# Fitting a minibinder to an MPN domain protein

A tryptophan sat in a loop at one end of the binding site, offering its broad ring to an incoming partner. It belonged to a bacterial MPN domain-containing protein, the target of a 66-residue minibinder.

Target sequence: MKMDSILPIRIPDALLNELYIHARSTYPYECCGWIEGSWEDHSTTVSRPCDNKQDEGNHPTAAERSAETAYVIEGPDLFEFNMKLDSQNPPVVIYHSHPNGRAYLSETDRQVATSPWGDGPSYPVQQLVIGIDSELVVESVLFAWEDSEMGFIEIARYSGANI

Starting binder: SEFKKLAKSFKNPLKAYQLNFILQYAKQNGIEITYEHLKGVTEEEFEEAFENFEEFEKFVEELRKQ

This is the structural model for those sequences.
Amino acid sequence: MKMDSILPIRIPDALLNELYIHARSTYPYECCGWIEGSWEDHSTTVSRPCDNKQDEGNHPTAAERSAETAYVIEGPDLFEFNMKLDSQNPPVVIYHSHPNGRAYLSETDRQVATSPWGDGPSYPVQQLVIGIDSELVVESVLFAWEDSEMGFIEIARYSGANI
Amino acid sequence: SEFKKLAKSFKNPLKAYQLNFILQYAKQNGIEITYEHLKGVTEEEFEEAFENFEEFEKFVEELRKQ
């Protein structure tokens, strides 16, 4: 099955706002999770926030964000994610936040999101990055895998919020 | 490669992502999984391994012992 990888899935403002609230709740540490929805009607339904396992114990601050810092969904959460891929409302977007206010895919983020063979995404989902700083959610950007680029490209941008 | 050929042999294309997950989970836990570990595993055995997390953990650990 092939998702329509370059057409941005619809993310309602209310759902986006839920993700922004999650990002604020973990600031200055990164948050992560996924959104469930449907590729058939290009819609989203519910967010599923995760605990970012990379941050257990010692969390990087906004000033410490680097290319080696990436979200980590693992263990039972990653198992649940994979089990739902074959469901009626599968995961369609993975999201995470950057506490330096910048909504970009770092090299490490790209490596996690790319299959071990380098020929496609690790999972059939779009990637949403939320840029958040000490005062507000600055913006968020949606990325998708593009075969002709053999990599992720920006496919949508969203306004931030005073959260 | 041979993992890509295995992934394409599945009737359900989502099995290819399950293969990626097995490899990533194994790596996260310091377990090396090779094609020789997986070549004899049937689609039914993959389905059984994904019934719950405990069965999945056993499946990956048994692969390592092969």

All structures and outcomes here were computed rather than measured, so they are plausible but untested predictions.

At the start, binder helices 1 and 2 met that tryptophan, W117. Helix 2 also crossed the target helix bearing L78, F79 and N82, while binder helices 3 and 4 gathered phenylalanines around target F79. Each candidate was made from the best design so far, the parent, and compared with it.

## Around the rim of the interface

The Q28->Y variant was predicted to be no different from the parent in binding. On binder helix 2, Q28 had only grazed target I73, E74 and L78, and the tyrosine found no lasting partner. Those light contacts apparently mattered little, and the parent stayed.

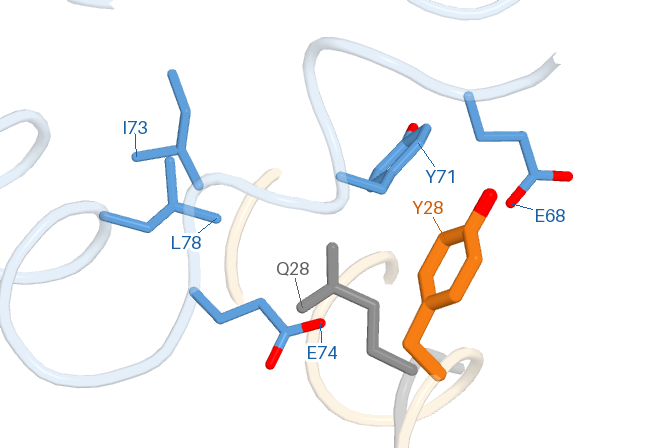
Q28->Y beside target I73, E74 and L78, with the old side chain gray, the new one orange and target residues blue. Each close-up shows one of several predicted models, with close polar atoms joined by dashes; a bond that most other predictions lack is treated as absent in the text.

Bottom line on K4->M/F53->Y: predicted binding unaffected. In binder helix 1, methionine still lay against target W117 but gave up the lysine's salt bridge to target D119. In helix 4, tyrosine covered target G75, P76 and F79 as phenylalanine had. Neither mutation was kept.

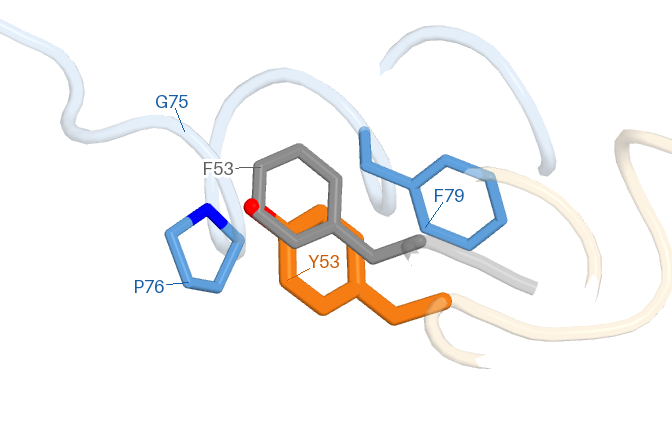
F53->Y with target G75, P76 and F79.

So, G40->D versus the parent: they were expected to bind the same. This binder loop position made no consistent contact with the target as either glycine or aspartate, and the glycine stayed.

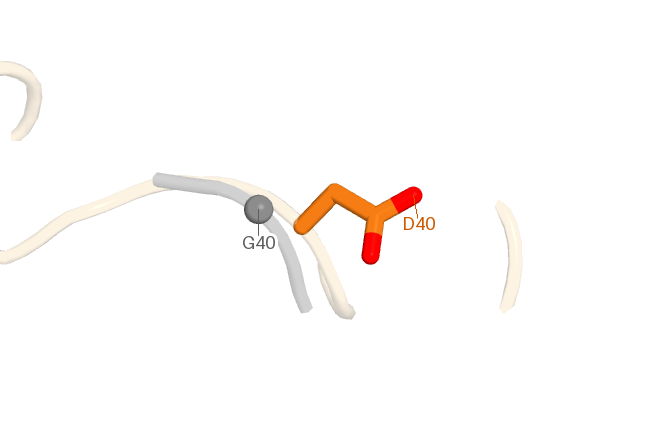
G40->D, with no target residue near enough to be drawn.

It seemed from the prediction that N12->K/F21->I bound less strongly than the parent. Binder loop residue N12 had brushed target D86, while F21 in helix 2 had rested on target L78, F79 and N82. The candidate could not be placed reliably on the target, so its new contacts were unknown and this result alone could not divide the blame. It was dropped.

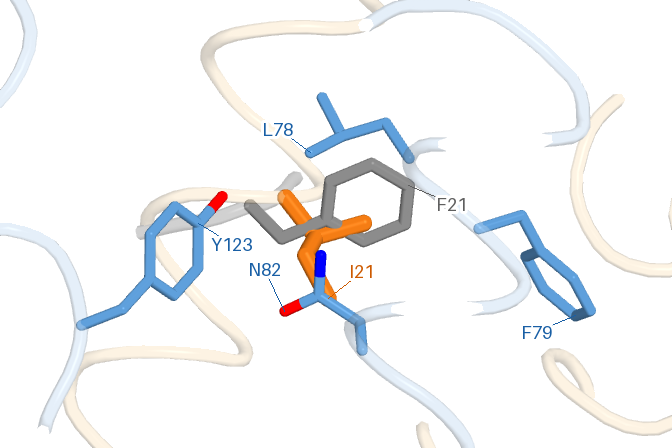
F21->I near target L78, F79, N82 and Y123, with the variant laid onto the parent's pose.

## Helix 1 and the start of helix 2

Next came A7->K, and modelled binding was enhanced by it. Alanine in binder helix 1 had made no steady contact, whereas lysine just reached target D119. Binder N20 also gained a hydrogen bond to the backbone of target S122, while binder K4 lost its salt bridge to D119. A long, positive side chain near the acidic residue may have helped the loop seat better. This candidate became the parent.

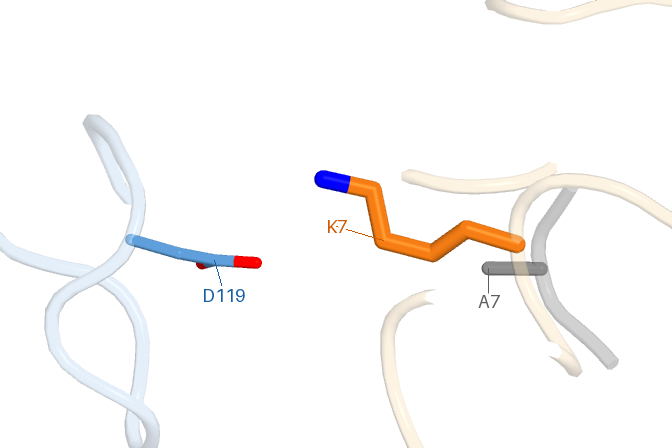
A7->K with target D119.

The K4->Y/L14->S variant was computed to bind no differently from the parent. Binder position 4 traded a faint touch on target D119 for contact with target W117. In helix 2, serine replaced leucine's packing against target M1 and D86 with a hydrogen bond to D86. Gains and losses may have cancelled, and neither mutation was retained.

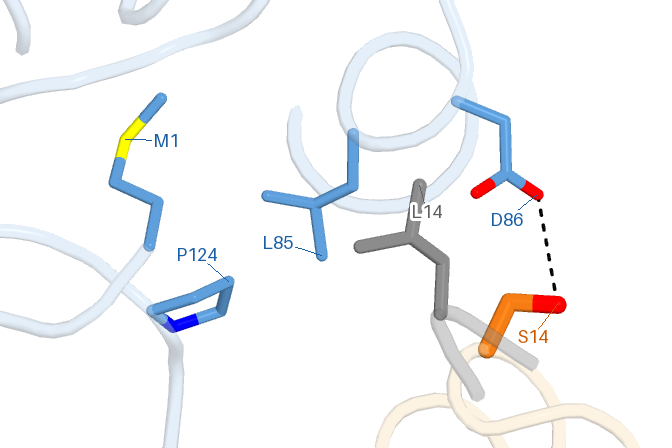
L14->S among target M1, L85, D86 and P124.

The verdict on Y17->F: no change in predicted binding. Either ring on binder helix 2 lay along target S122, Y123 and P124, suggesting that the hydroxyl added little there. The parent kept its tyrosine.

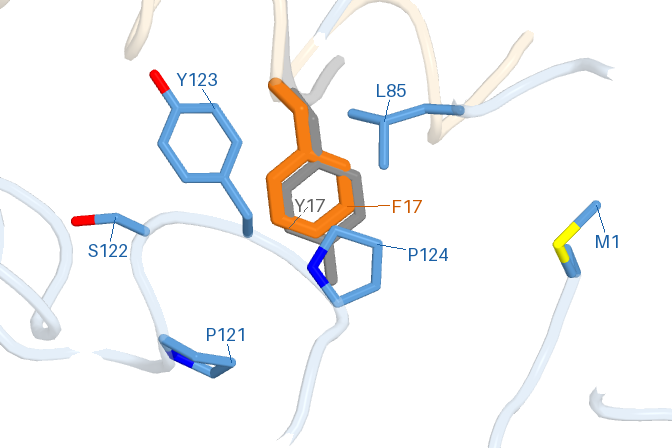
Y17->F alongside target S122, Y123 and P124.

K4->L/A49->G versus the parent: the variant was predicted to bind tighter. Where binder K4 had merely skimmed target D119, leucine settled against both W117 and D119. Position 49, in binder helix 3, had no regular target contact before or after. Nonpolar cover for the tryptophan was a plausible explanation, but leucine was never tested alone, and candidates with methionine or tyrosine there had reached the same ring without benefit. Both mutations were carried forward.

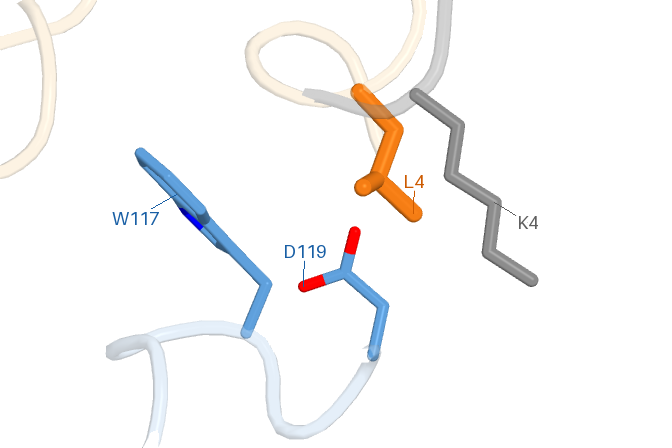
K4->L with target W117 and D119.

## The middle of helix 2

F3->N/F21->M appeared to bind about as strongly as the parent in the model. In binder helix 1, asparagine maintained contact with target W117 and added a backbone hydrogen bond to it. Binder M21 preserved the contacts with target L78, F79 and N82, reached M83, and made a backbone hydrogen bond to Y123. The extra contacts brought no net advantage, so the parent stood.

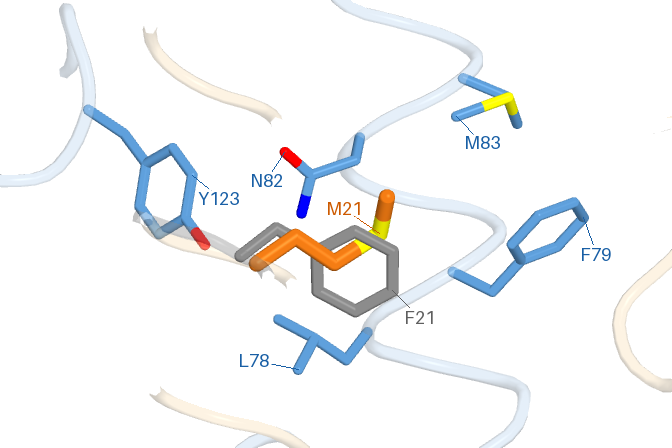
F21->M among target L78, F79, N82, M83 and Y123.

When F21->Q was examined, predicted binding was greatly diminished. The binder's glutamine touched the same target L78, F79 and N82, and even hydrogen-bonded to N82. Elsewhere, binder Y17 reached target L85, and binder Q28 lost a hydrogen bond to the backbone of target I73. Burying a polar amide against leucine and phenylalanine probably cost more than the new bond repaid. The mutation was discarded.

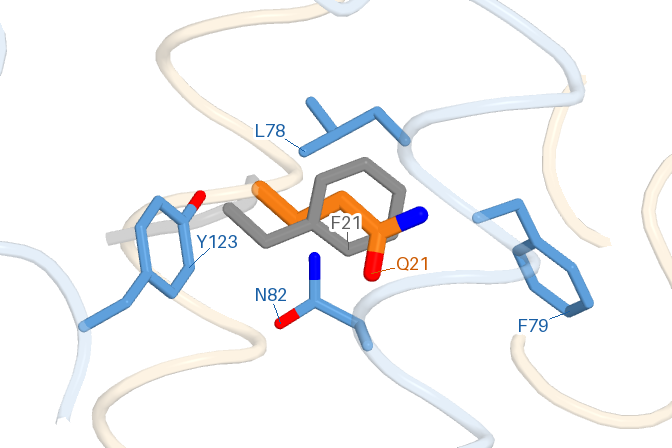
F21->Q with target L78, F79, N82 and Y123.

The F21->I variant was a weaker predicted binder than the parent. Isoleucine held on to target L78 and N82 and found F81 and Y123, but lost F79; binder Q18 meanwhile met target N82. Being nonpolar was apparently not enough. A short, branched side chain may have lacked the reach toward F79 that phenylalanine and methionine shared. Binder F21 stayed.

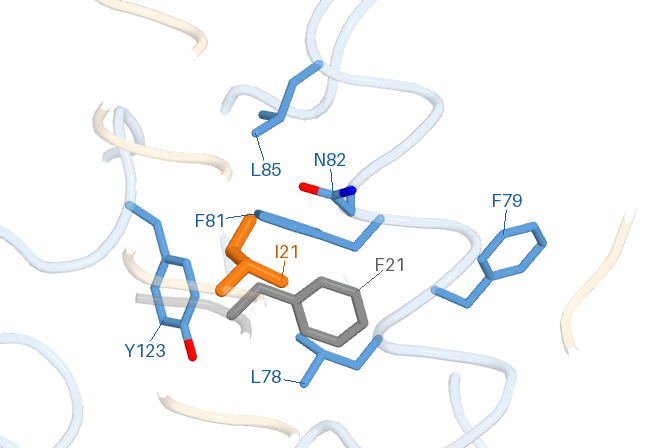
F21->I among target L78, F79, F81, N82 and Y123.

Bottom line on Q18->R/Q24->E: improved binding in the prediction. On binder helix 2, Q18 had lacked a stable partner, while arginine stretched to target M83. Binder E24 remained against target L78, though the glutamine's hydrogen bond to target Y123 was absent in this structure. Binder N12 gained a hydrogen bond to target D86, and binder Y17 met target L85, as binder Q28 left target E74. A closer fit around M83 through D86 may have explained the gain, and the pair entered the parent together.

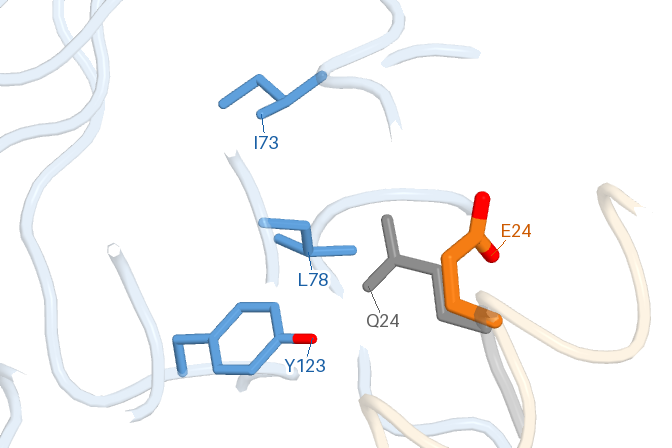
Q24->E with target I73, L78 and Y123.

## The tryptophan loop and the aromatic cluster

K7->F seemed, by computation, to bind less strongly than the parent. By now binder K7 lay against target W117 and formed a salt bridge with D119. Phenylalanine kept only the tryptophan contact, and binder L4 also lost D119, although binder L23 gained target P116. Together with the earlier gain over alanine, this suggested that positive charge suited position 7. The lysine was retained.

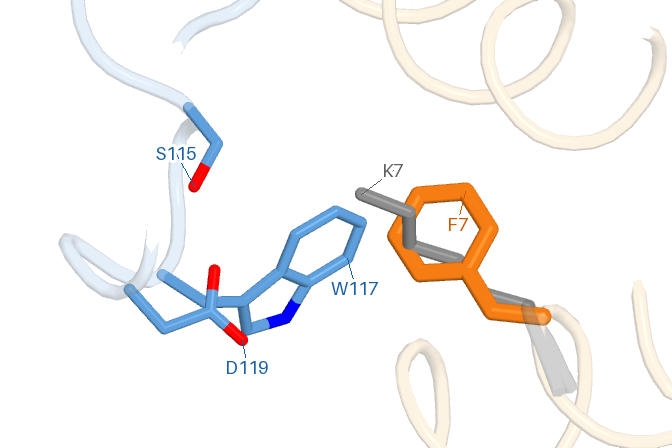
K7->F near target S115, W117 and D119.

The next candidate was N20->W/T34->D/F50->I, and expected binding fell sharply. Binder N20 had touched target W117 and hydrogen-bonded to the S122 backbone, while F50 in binder helix 3 had covered target F79 and M83. Neither replacement held a contact, and the binder sat differently on the target. Binder loop position 34 had no partner either way. Tryptophan may have been too bulky for the asparagine's niche, but no mutation was isolated, and all were dropped.

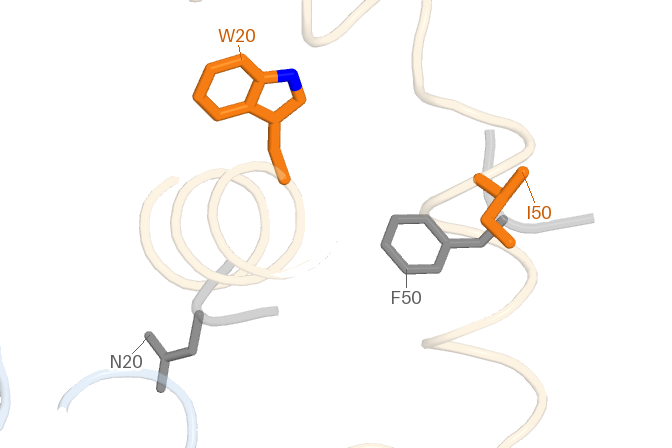
N20->W and F50->I, with the old binder laid onto the new pose and no target residue close enough to be drawn.

The S9->Q/L23->M/E51->K variant was predicted to be a stronger binder than the parent. On binder helix 2, leucine had met target W117, while methionine spanned both P116 and W117. Position 9 in helix 1 stayed out of steady contact, and position 51 in helix 3 still only grazed target F79. Binder N20 gained a hydrogen bond to target S115, and binder K7 slipped off W117. The flexible methionine may have fitted the loop better, though the other mutations could have contributed. All three were carried forward.

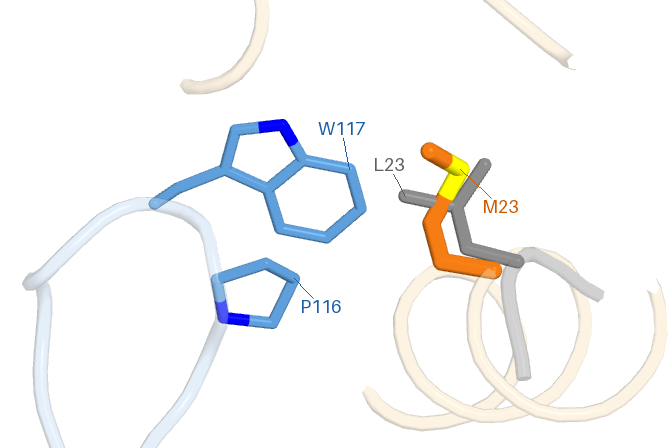
L23->M with target P116 and W117.

The verdict on E24->S/F50->Y/F53->N: far poorer predicted binding. In this parent, binder E24 leaned on target L78 and hydrogen-bonded to Y123, whereas serine scarcely reached either. Binder Y50 kept target M83 but lost F79, and binder N53 kept F79 but lost G75 and P76. Binder N20 also lost its bond to target S115, despite some new packing elsewhere. Thinner nonpolar cover over the target helix was a likely cause, and the parent was unchanged.

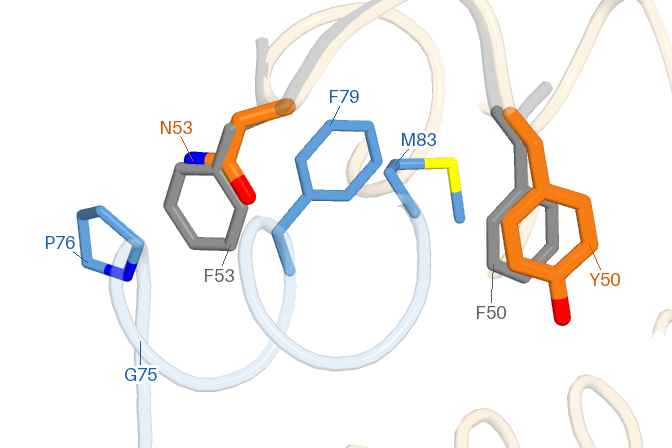
F53->N and F50->Y with target G75, P76, F79 and M83.

## Along the flanks of helix 2

So, F3->L/E24->I versus the parent: they were modelled to bind the same. Binder L3 still met target W117. Binder I24 exchanged the contact with target L78 and the hydrogen bond to Y123 for packing against P116 and Y123. Binder N20 shifted its packing to target P116 and hydrogen-bonded to W117, while binder L19 lost W117 and binder F50 lost target F79. These trades apparently balanced, and neither mutation was kept.

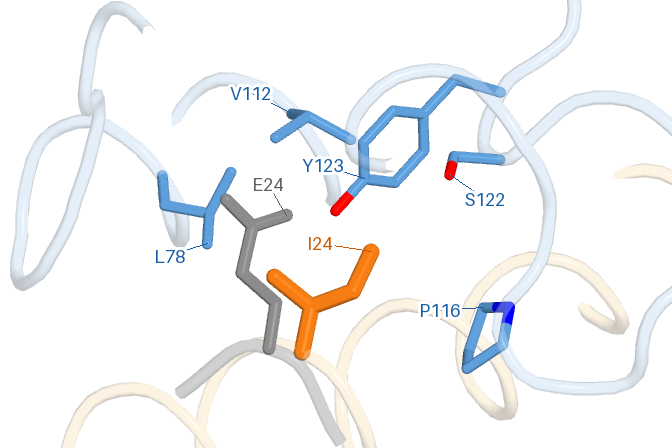
E24->I among target L78, V112, P116 and Y123.

It seemed from the prediction that R18->K/E24->D bound far less strongly than the parent. Both mutations preserved charge but shortened the side chain. Binder K18 no longer reached target M83, and binder D24 kept the hydrogen bond to target Y123 but lost L78. Binder N12 lost its bond to target D86, and binder N20 let go of target S115 and W117. Reach probably mattered at one or both positions, and the pair was rejected.

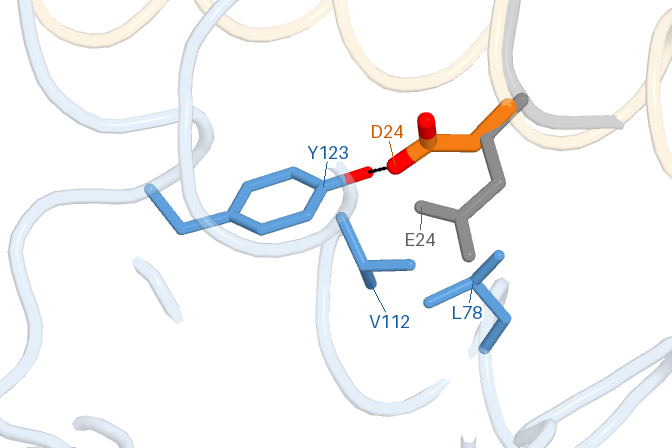
E24->D with target L78, V112 and Y123.

When L19->M was examined, computed binding was greatly diminished. Either side chain on binder helix 2 lay against target W117, so the local contact did not explain the drop. Binder N12, N20 and F50 lost their respective holds on target D86, W117 and F79, while binder R18 gained a salt bridge to D86 and binder N20 met target P116. A subtle shift across the interface may have been responsible. Leucine stayed.

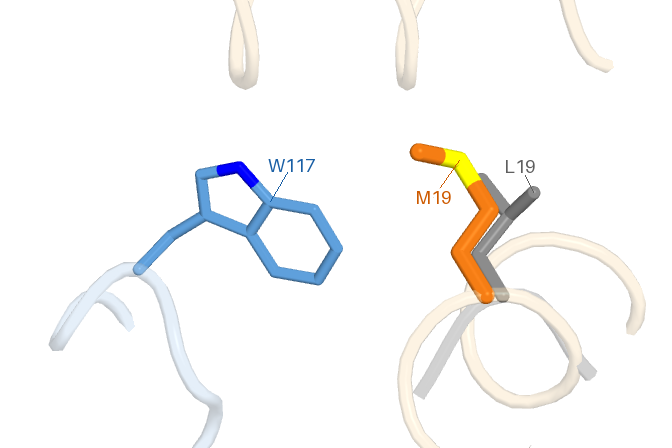
L19->M beside target W117.

## The whole interface

The best design was the candidate that added S9->Q/L23->M/E51->K to the inherited A7->K, K4->L/A49->G and Q18->R/Q24->E. It was predicted to bind far better than the start, with a confidently modelled interface.

Final binder: SEFLKLKKQFKNPLKAYRLNFIMEYAKQNGIEITYEHLKGVTEEEFEEGFKNFEEFEKFVEELRKQ

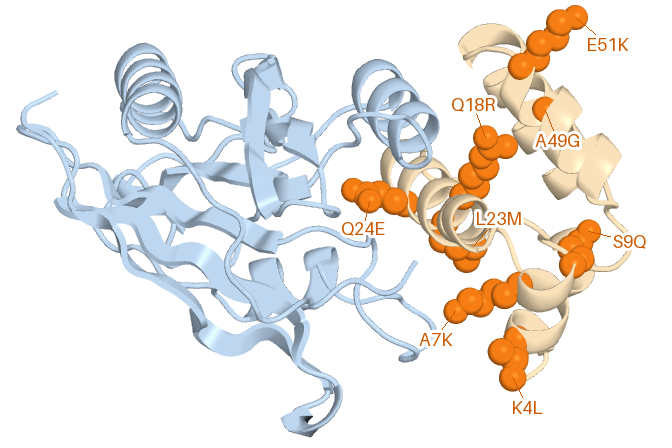
The final complex, with the target pale blue, the binder pale orange and side chains that differ from the start as orange spheres.

Over the target helix around L78, F79 and M83, the predictions favored large nonpolar side chains, supplied by binder F21, F50, F53 and F56. The evidence was clearest at position 21, where methionine was tolerated in a paired change, isoleucine fared worse and glutamine far worse.

Around target W117, they favored nonpolar cover from binder F3, L19 and M23, a small polar N20 bonding to target S115 and S122, and a positive K7 facing target D119. Binder L4 arrived in a favored pair but was not among the final contacts. Elsewhere on binder helix 2, either tyrosine or phenylalanine served at 17, and R18 with E24 was the favored pairing, though a candidate with isoleucine at 24 held level.

The predictions argued against removing the charge at binder position 7, swapping L19 for methionine, or shortening 18 and 24 together. They also disfavored combinations that put bulk at 20 or stripped the aromatic rings from 50 or 53.